Our target is a radical SAM domain protein from Thermococcus, possibly a single domain of it: MSSVSDPYQPIEAKLKLTRNVLRFMDKRNELMILTKSPLVVRDVDVLRLFPRVEVGLTVNSFEGREKRLFEPLTPIQKARINALKVLHEEGIKNYAFISPIIPGITDVEAIIRETRDFVDWYFLEFLNLRKAGEEFRRILEEEFPESYTLLTDNEKFREYLKNLTGILKRLNAKVEGIETHK

We start from this 71-residue minibinder: RRPKKFLIISDDADGLTVEELREMVENVDDDEEEVVISLPNSDGLSPEELEEFEDLLLELVRKMNASYDRR

Modelled complex:
């Protein structure tokens, strides 16, 4: 029947958009992709044609209630991590964009320990509290007050960041940047 | 000729509107070394908007591809 009745139509149209752009793009260009979607692995055949390509997945540790509260409409973390592994197995340079980091909630160390055998490098981004929206801020302040304090008290944030960078050093993780929004 | 860097960010809440993308296409500069394309969330676009977005993206890429032949 018509494409309007196909339950996969919006997803397939979006996948075709990205794929068409990649197919048309001059492969001499350097290409970097950042996505939350594990479906990026469907384009490995085209991505492989770029001599300089890197594909990143946004990952965090939200599961269960944390996912429902902080990232309800996104693919689950296991699927995103598996996509990084597939990219590695297919010979595509990859990175993990660990975001958002909510101190006391996001387990950066666990993410790195789980992925370091197949992720080439990391970029870390703390929650941008100003841009998170009023409802997100209220949930965090009311239900996770220690995390809220760690993000808003400059001295405690600095202490948290110092501890985090020590962990990254001990893990020997290839972290190319940390965005704090401060 | 020096290759350009494209950064494609998908499912971005601050993704490009059709109008913003049109302005990018109209104002392409051969001196631009980096192009950032932020794709909007899929739940906010009609099939017609997606088609227009695609046409503009392909036109942007066509102009960038052609810059290798011009100096």

The site has three parts: a target strand from Glu30 to Thr35, a helical face bearing Lys14, Leu17, Val21 and Phe24, and the loop between them. The binder's first strand pairs with the target strand, while its second helix lies along the helical face and reaches the loop. Every structure here is a model, and every outcome is a computed judgment of the interface, with no affinity measured.

We begin with L57A and Y68G, and the design ranks about level with the start. Binder Ala57 only grazes target Val21, where leucine covered both Val21 and Leu17. Gly68 gives up the tyrosine's contacts with target Asp26, Arg28 and Asn29. Binder Leu39 now reaches Leu17, which may compensate. The start remains the current lead.

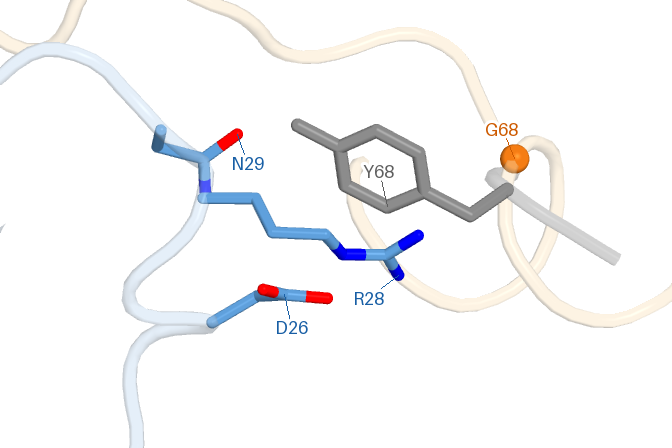
Y68G beside target Asp26, Arg28 and Asn29, with the old side chain gray, the new orange and target residues blue. Each close-up shows one of several predicted models, with close polar atoms joined by dashes; a bond that most other predictions lack is treated as absent in the text.

Next come P40E and V61Y, which the calculation strongly disfavors. No reliable bound arrangement emerges. Binder Val61 had nestled against target Phe24 and Met25, where tyrosine may be too large, but losing proline could also unsettle the binder's loop.

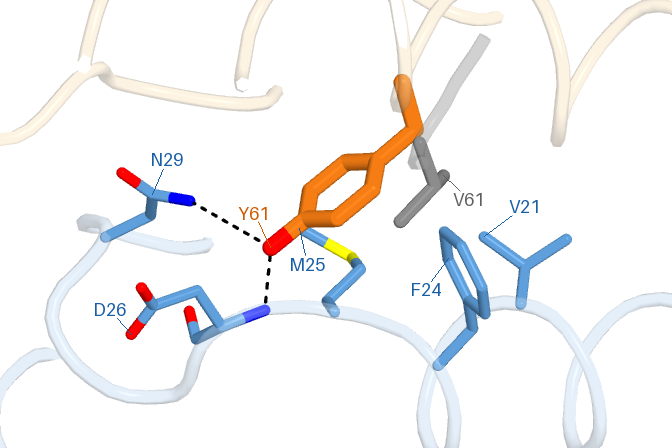
V61Y with target Val21, Phe24 and Met25.

With D11E and L58I, the ranking hardly moves, and the lead stands. The longer Glu11 loses the binder's salt bridge to target Lys14, and Ile58 keeps target Phe24 but leaves Val21. Neither lost contact seems essential here.

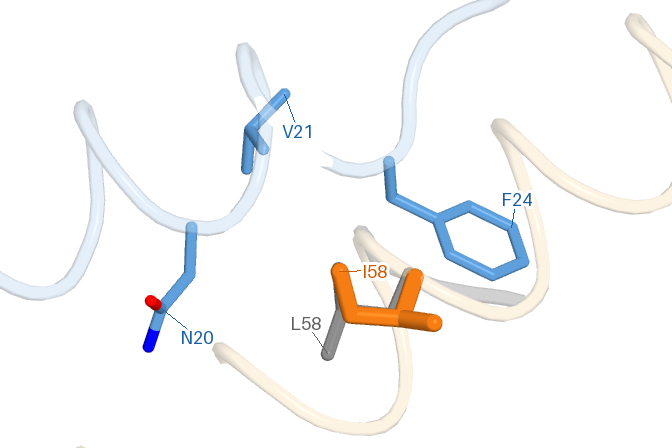
L58I with target Asn20, Val21 and Phe24.

The design carrying V61K, R62N and Y68L ranks far lower. Binder Lys61 hydrogen-bonds to the backbone of target Phe24 but leaves Met25, Asn62 lets go of Phe24, and Leu68 scarcely reaches Asn29. Binder Asn65 also loses its hydrogen bonds to the target backbone. Since glycine was tolerated at 68, I suspect the changes around Phe24, including a charge placed on a greasy patch.

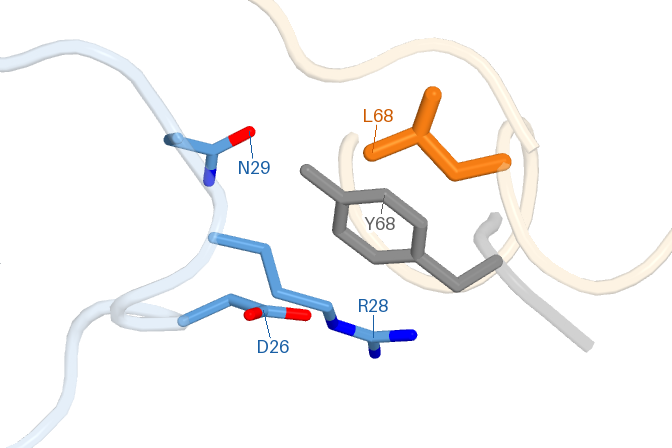
Y68L with target Asp26, Arg28 and Asn29.

F6Y with L57P is predicted to impair binding severely. Both new residues keep the old contacts, although binder Leu58 slips off target Val21 and Arg62 off Phe24. Proline may distort the helix, or the added hydroxyl may sit poorly near target Met25. We cannot separate the two.

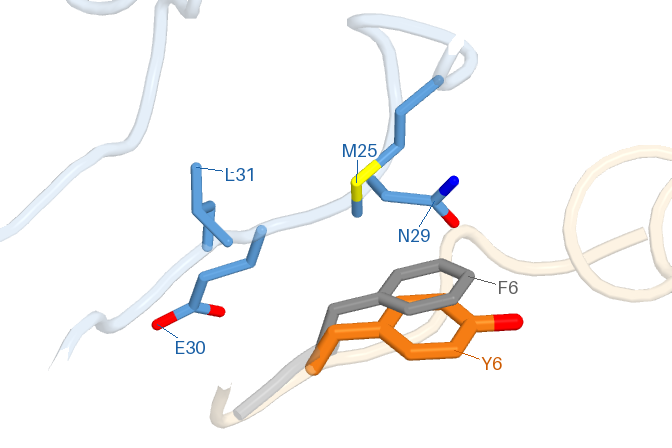
F6Y with target Met25, Asn29 and Leu31.

Now take N41S and L50F. This design ranks higher and becomes the current lead. Binder Ser41, like the asparagine, only brushes target Lys14. But where Leu50 hardly reached target Ala13, phenylalanine lies against Ala13, Lys14 and Leu17, and binder Leu39 also settles onto Lys14. Fuller coverage of the target helix is the likely explanation.

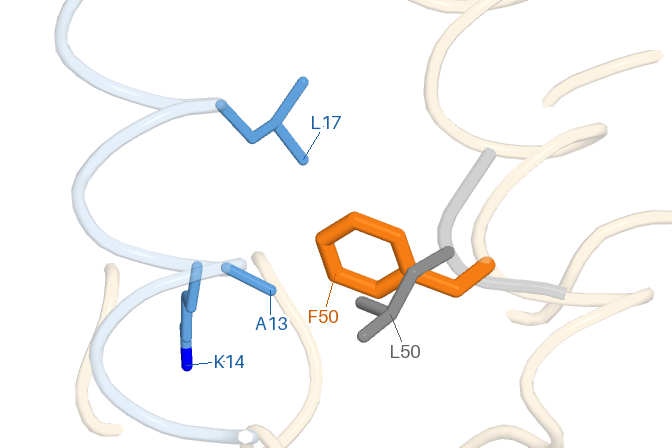
L50F with target Ala13, Lys14 and Leu17.

Adding P40L and E54I gives what is expected to be a much weaker binder. Binder Ile54 still meets target Leu17, but Leu40 trades proline's backbone hydrogen bond to target Lys14 for simple packing. Binder Ser10 also loses its pairing with target Leu34, suggesting a disturbance that spreads to the strand.

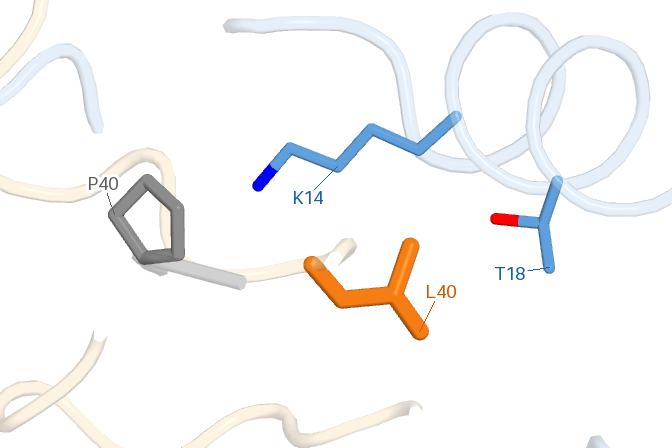
P40L with target Lys14 and Thr18, the old binder laid onto the new pose.

L39H together with Y68R also ranks far below the current lead. Binder His39 shifts from target Lys14 to Leu17, and Arg68 finds no lasting partner. Losing the tyrosine was tolerated earlier, so the cost may come from a polar ring replacing leucine, or from a positive charge introduced near target Arg28.

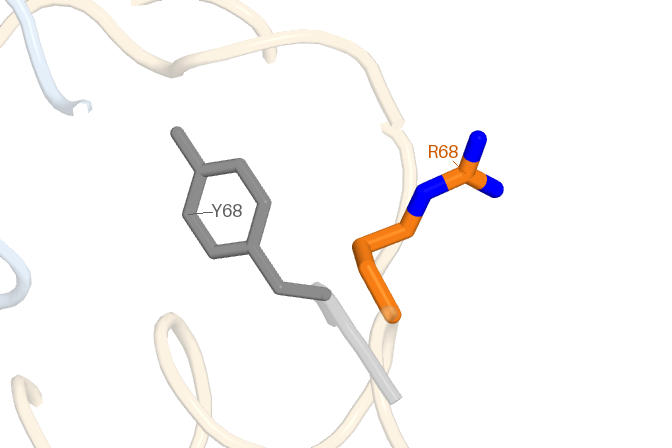
Y68R, with the old binder laid onto the new pose and no target residue near enough to draw.

The next design combines I9V, S10D and F50Y, and the calculation favors it, making it the current lead. Binder Asp10 keeps serine's pairing with target Leu34, extends it to Lys36 and forms a salt bridge with Lys14. Binder Asp12 joins in on that lysine. Val9 remains marginal, and Tyr50 holds target Lys14 and Leu17 while leaving Ala13. Longer pairing and complementary charge plausibly explain the gain, though no mutation is tested alone.

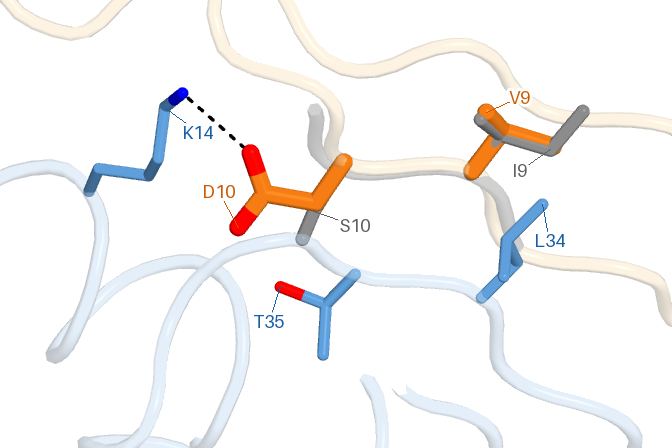
S10D and I9V with target Lys14, Leu34 and Thr35.

L7W and S41Y leave the prediction essentially unchanged, so we keep the lead. Binder Trp7 rests on target Met32 as leucine did, and Tyr41 still only skims target Lys14. There seems to be room for these rings, but little for them to gain.

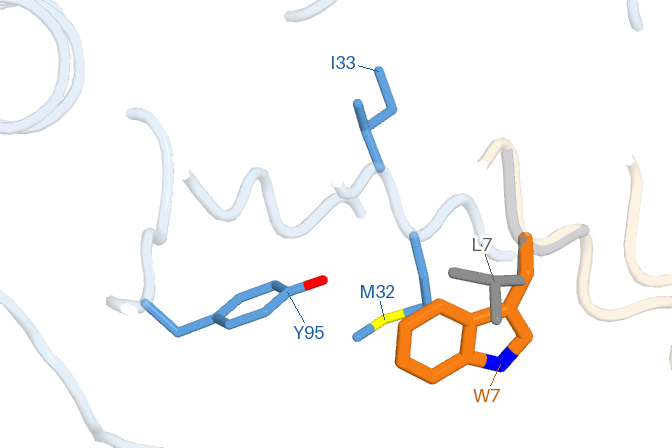
L7W with target Met32, Ile33 and Tyr95.

The trio K4G, D10Y and R62K ranks lower. Binder Gly4 preserves the backbone bonds, and Lys62 stays on target Phe24. Tyr10 picks up packing against target Thr18, Ile33 and Val40, but forfeits the salt bridge to Lys14 and the pairing with Lys36. Binder Asp12 and Pro40 also release Lys14, though Asp11 engages it. The extra bulk apparently does not replace that polar network.

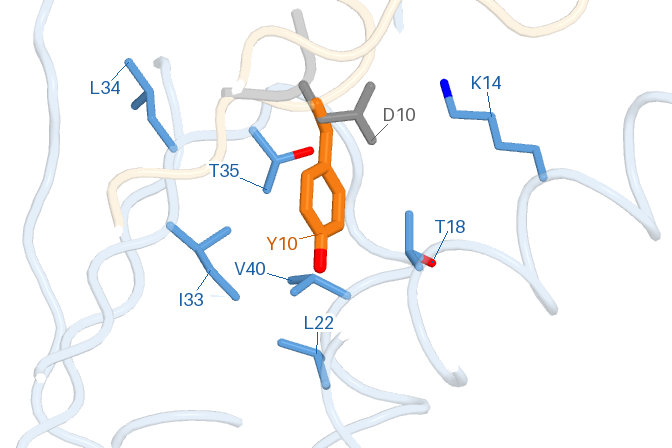
D10Y with target Lys14, Thr18, Ile33 and Val40.

K5I plus D43S is predicted to impair binding. Position 43 gives up only a glancing contact with target Pro10. More strikingly, binder Ile5 takes over the place against target Met25 and Asn29 that Phe6 held. The strand appears to slip by one residue, perhaps because isoleucine competes for a site that phenylalanine fills better.

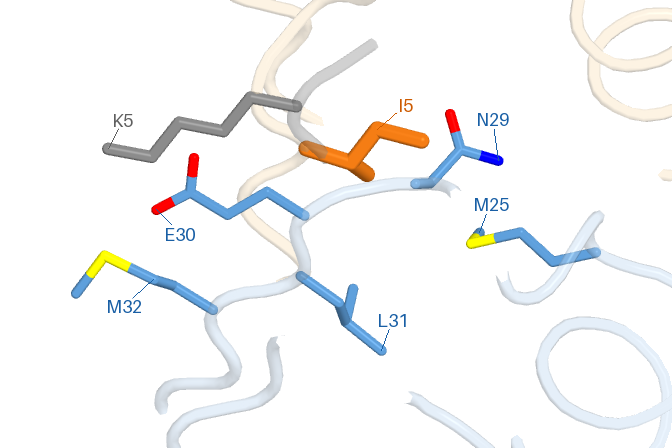
K5I with target Met25, Asn29 and Leu31.

With D11L, P40D and Y50W, the design ranks far lower. Binder Leu11 adds contact with target Leu34, and Trp50 regains target Ala13. However, Asp40 loses proline's backbone bond to target Lys14, and binder Asp12 loses its salt bridge there. Again, added hydrophobic contact seems not to offset a loosened hold on that lysine.

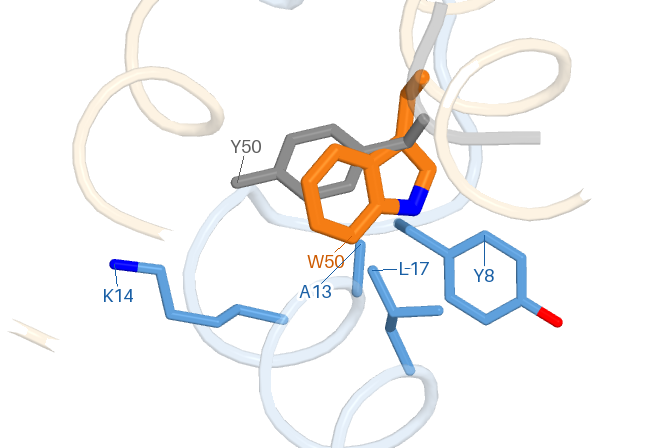
Y50W with target Ala13, Lys14 and Leu17.

F6N, I8Y and R62F together are heavily disfavored. The binder has no dependable placement, so there are no new contacts to read. Its Phe6 and Ile8 had rested on target Met25 and Leu31, and Arg62 on Phe24. Making the first polar and the second bulky could undermine the strand pairing.

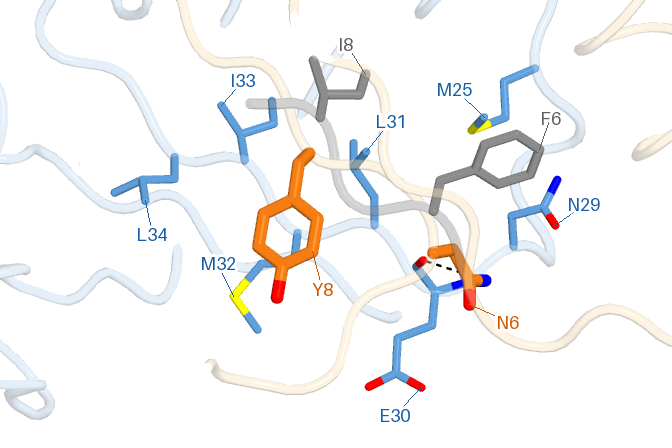
F6N and I8Y with target Met25, Leu31 and Ile33.

For L7F and D43N, the calculation shows no real preference, and the lead holds. Binder Phe7 reaches target Leu34 as well as Met32, while Asn43 stays on the fringe of target Pro10. An extra contact need not raise the ranking.

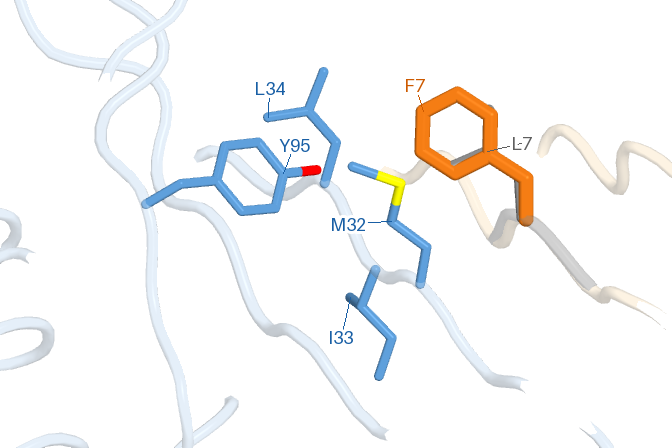
L7F with target Met32 and Leu34.

S42R with N65E is predicted to improve binding, and this design becomes the current lead. Binder Arg42 leaves serine's place by target Pro10 and Ile11 to lie against Leu73 and hydrogen-bond to its backbone. Glu65 keeps a bond to the backbone of target Asp26 and swaps the one to Phe24 for one to Asn29. It also brings like charges together at Asp26, so the arginine's new foothold is the more obvious, though unproven, source of the gain.

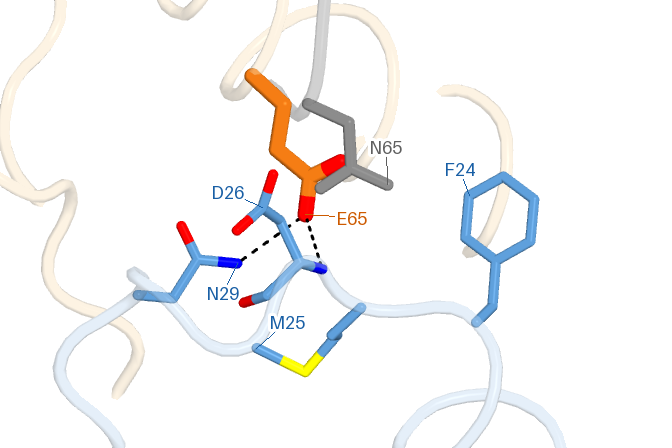
N65E with target Phe24, Asp26 and Asn29.

P40E and E54H yield what is expected to be a weaker binder. Binder His54 still touches target Leu17 and Asn20 but loses the hydrogen bond to Asn20. Glu40 drops the backbone bond to target Lys14, forming no salt bridge in exchange, and binder Arg42 comes away from Leu73. Proline may be what holds this loop in position.

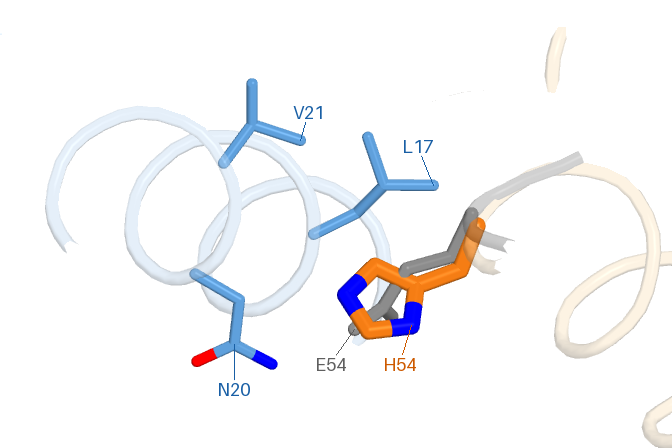
E54H with target Leu17, Asn20 and Val21.

The combination of F6Q, R62F and Y68F ranks far lower, with no trustworthy model of the complex. Binder Phe68 lacks the hydroxyl that could bond to target Asn29, and Arg62 had only a slight contact with Phe24. A polar replacement for Phe6 beside target Met25 is my main suspect, but both such designs also carry R62F.

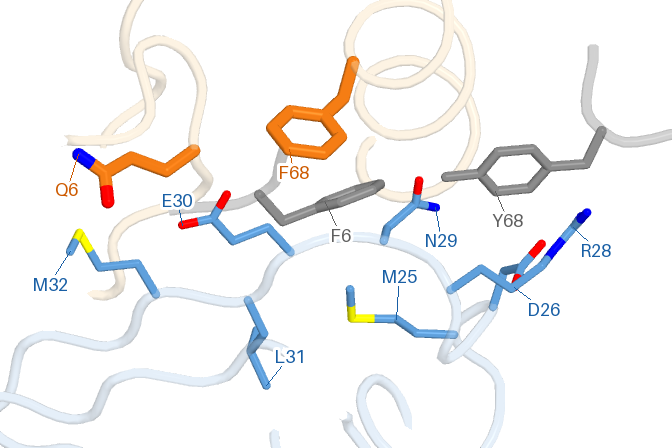
F6Q and Y68F with target Met25, Asp26, Arg28 and Asn29.

The best design overall therefore carries I9V, S10D, N41S, S42R, L50Y and N65E. It ranks far above the start, with a confidently predicted interface: RRPKKFLIVDDDADGLTVEELREMVENVDDDEEEVVISLPSRDGLSPEEYEEFEDLLLELVRKMEASYDRR

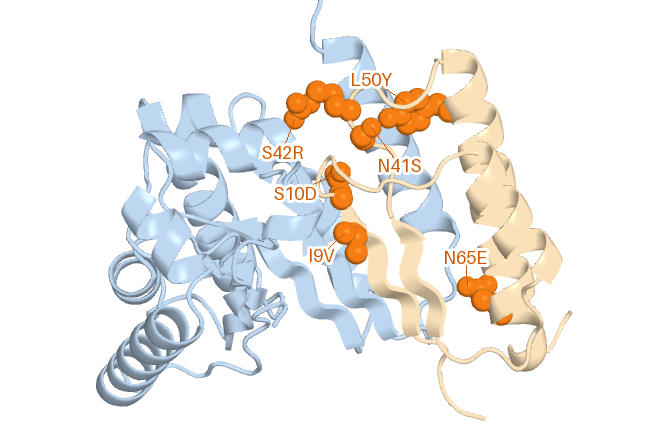
The final complex, with the target pale blue, the binder pale orange and side chains that differ from the start as orange spheres.

So what does this target want? Bearing in mind that mutations always came in groups, the predictions favor a binder strand paired from target Glu30 to Lys36, with hydrophobic Phe6 and Ile8 on Met25 and Leu31. They favor aspartate at binder position 10 to meet target Lys14, supported by Leu39 and Pro40, and a long Arg42 reaching target Leu73.

Along the binder helix, they favor phenylalanine or tyrosine at 50 over target Lys14 and Leu17, Glu54 bonding to Asn20, and modest hydrophobic residues at 57, 58 and 61 against Val21, Phe24 and Met25. A hydrogen-bonding side chain at 65 meets the target loop. Binder positions 7, 41 and 43 look permissive.

The predictions discourage replacing binder Phe6 or Pro40, putting bulk or charge at 61, introducing proline into the helix, adding a hydrophobic residue at 5 that could shift the strand, and trading the polar contacts around target Lys14 for more packing.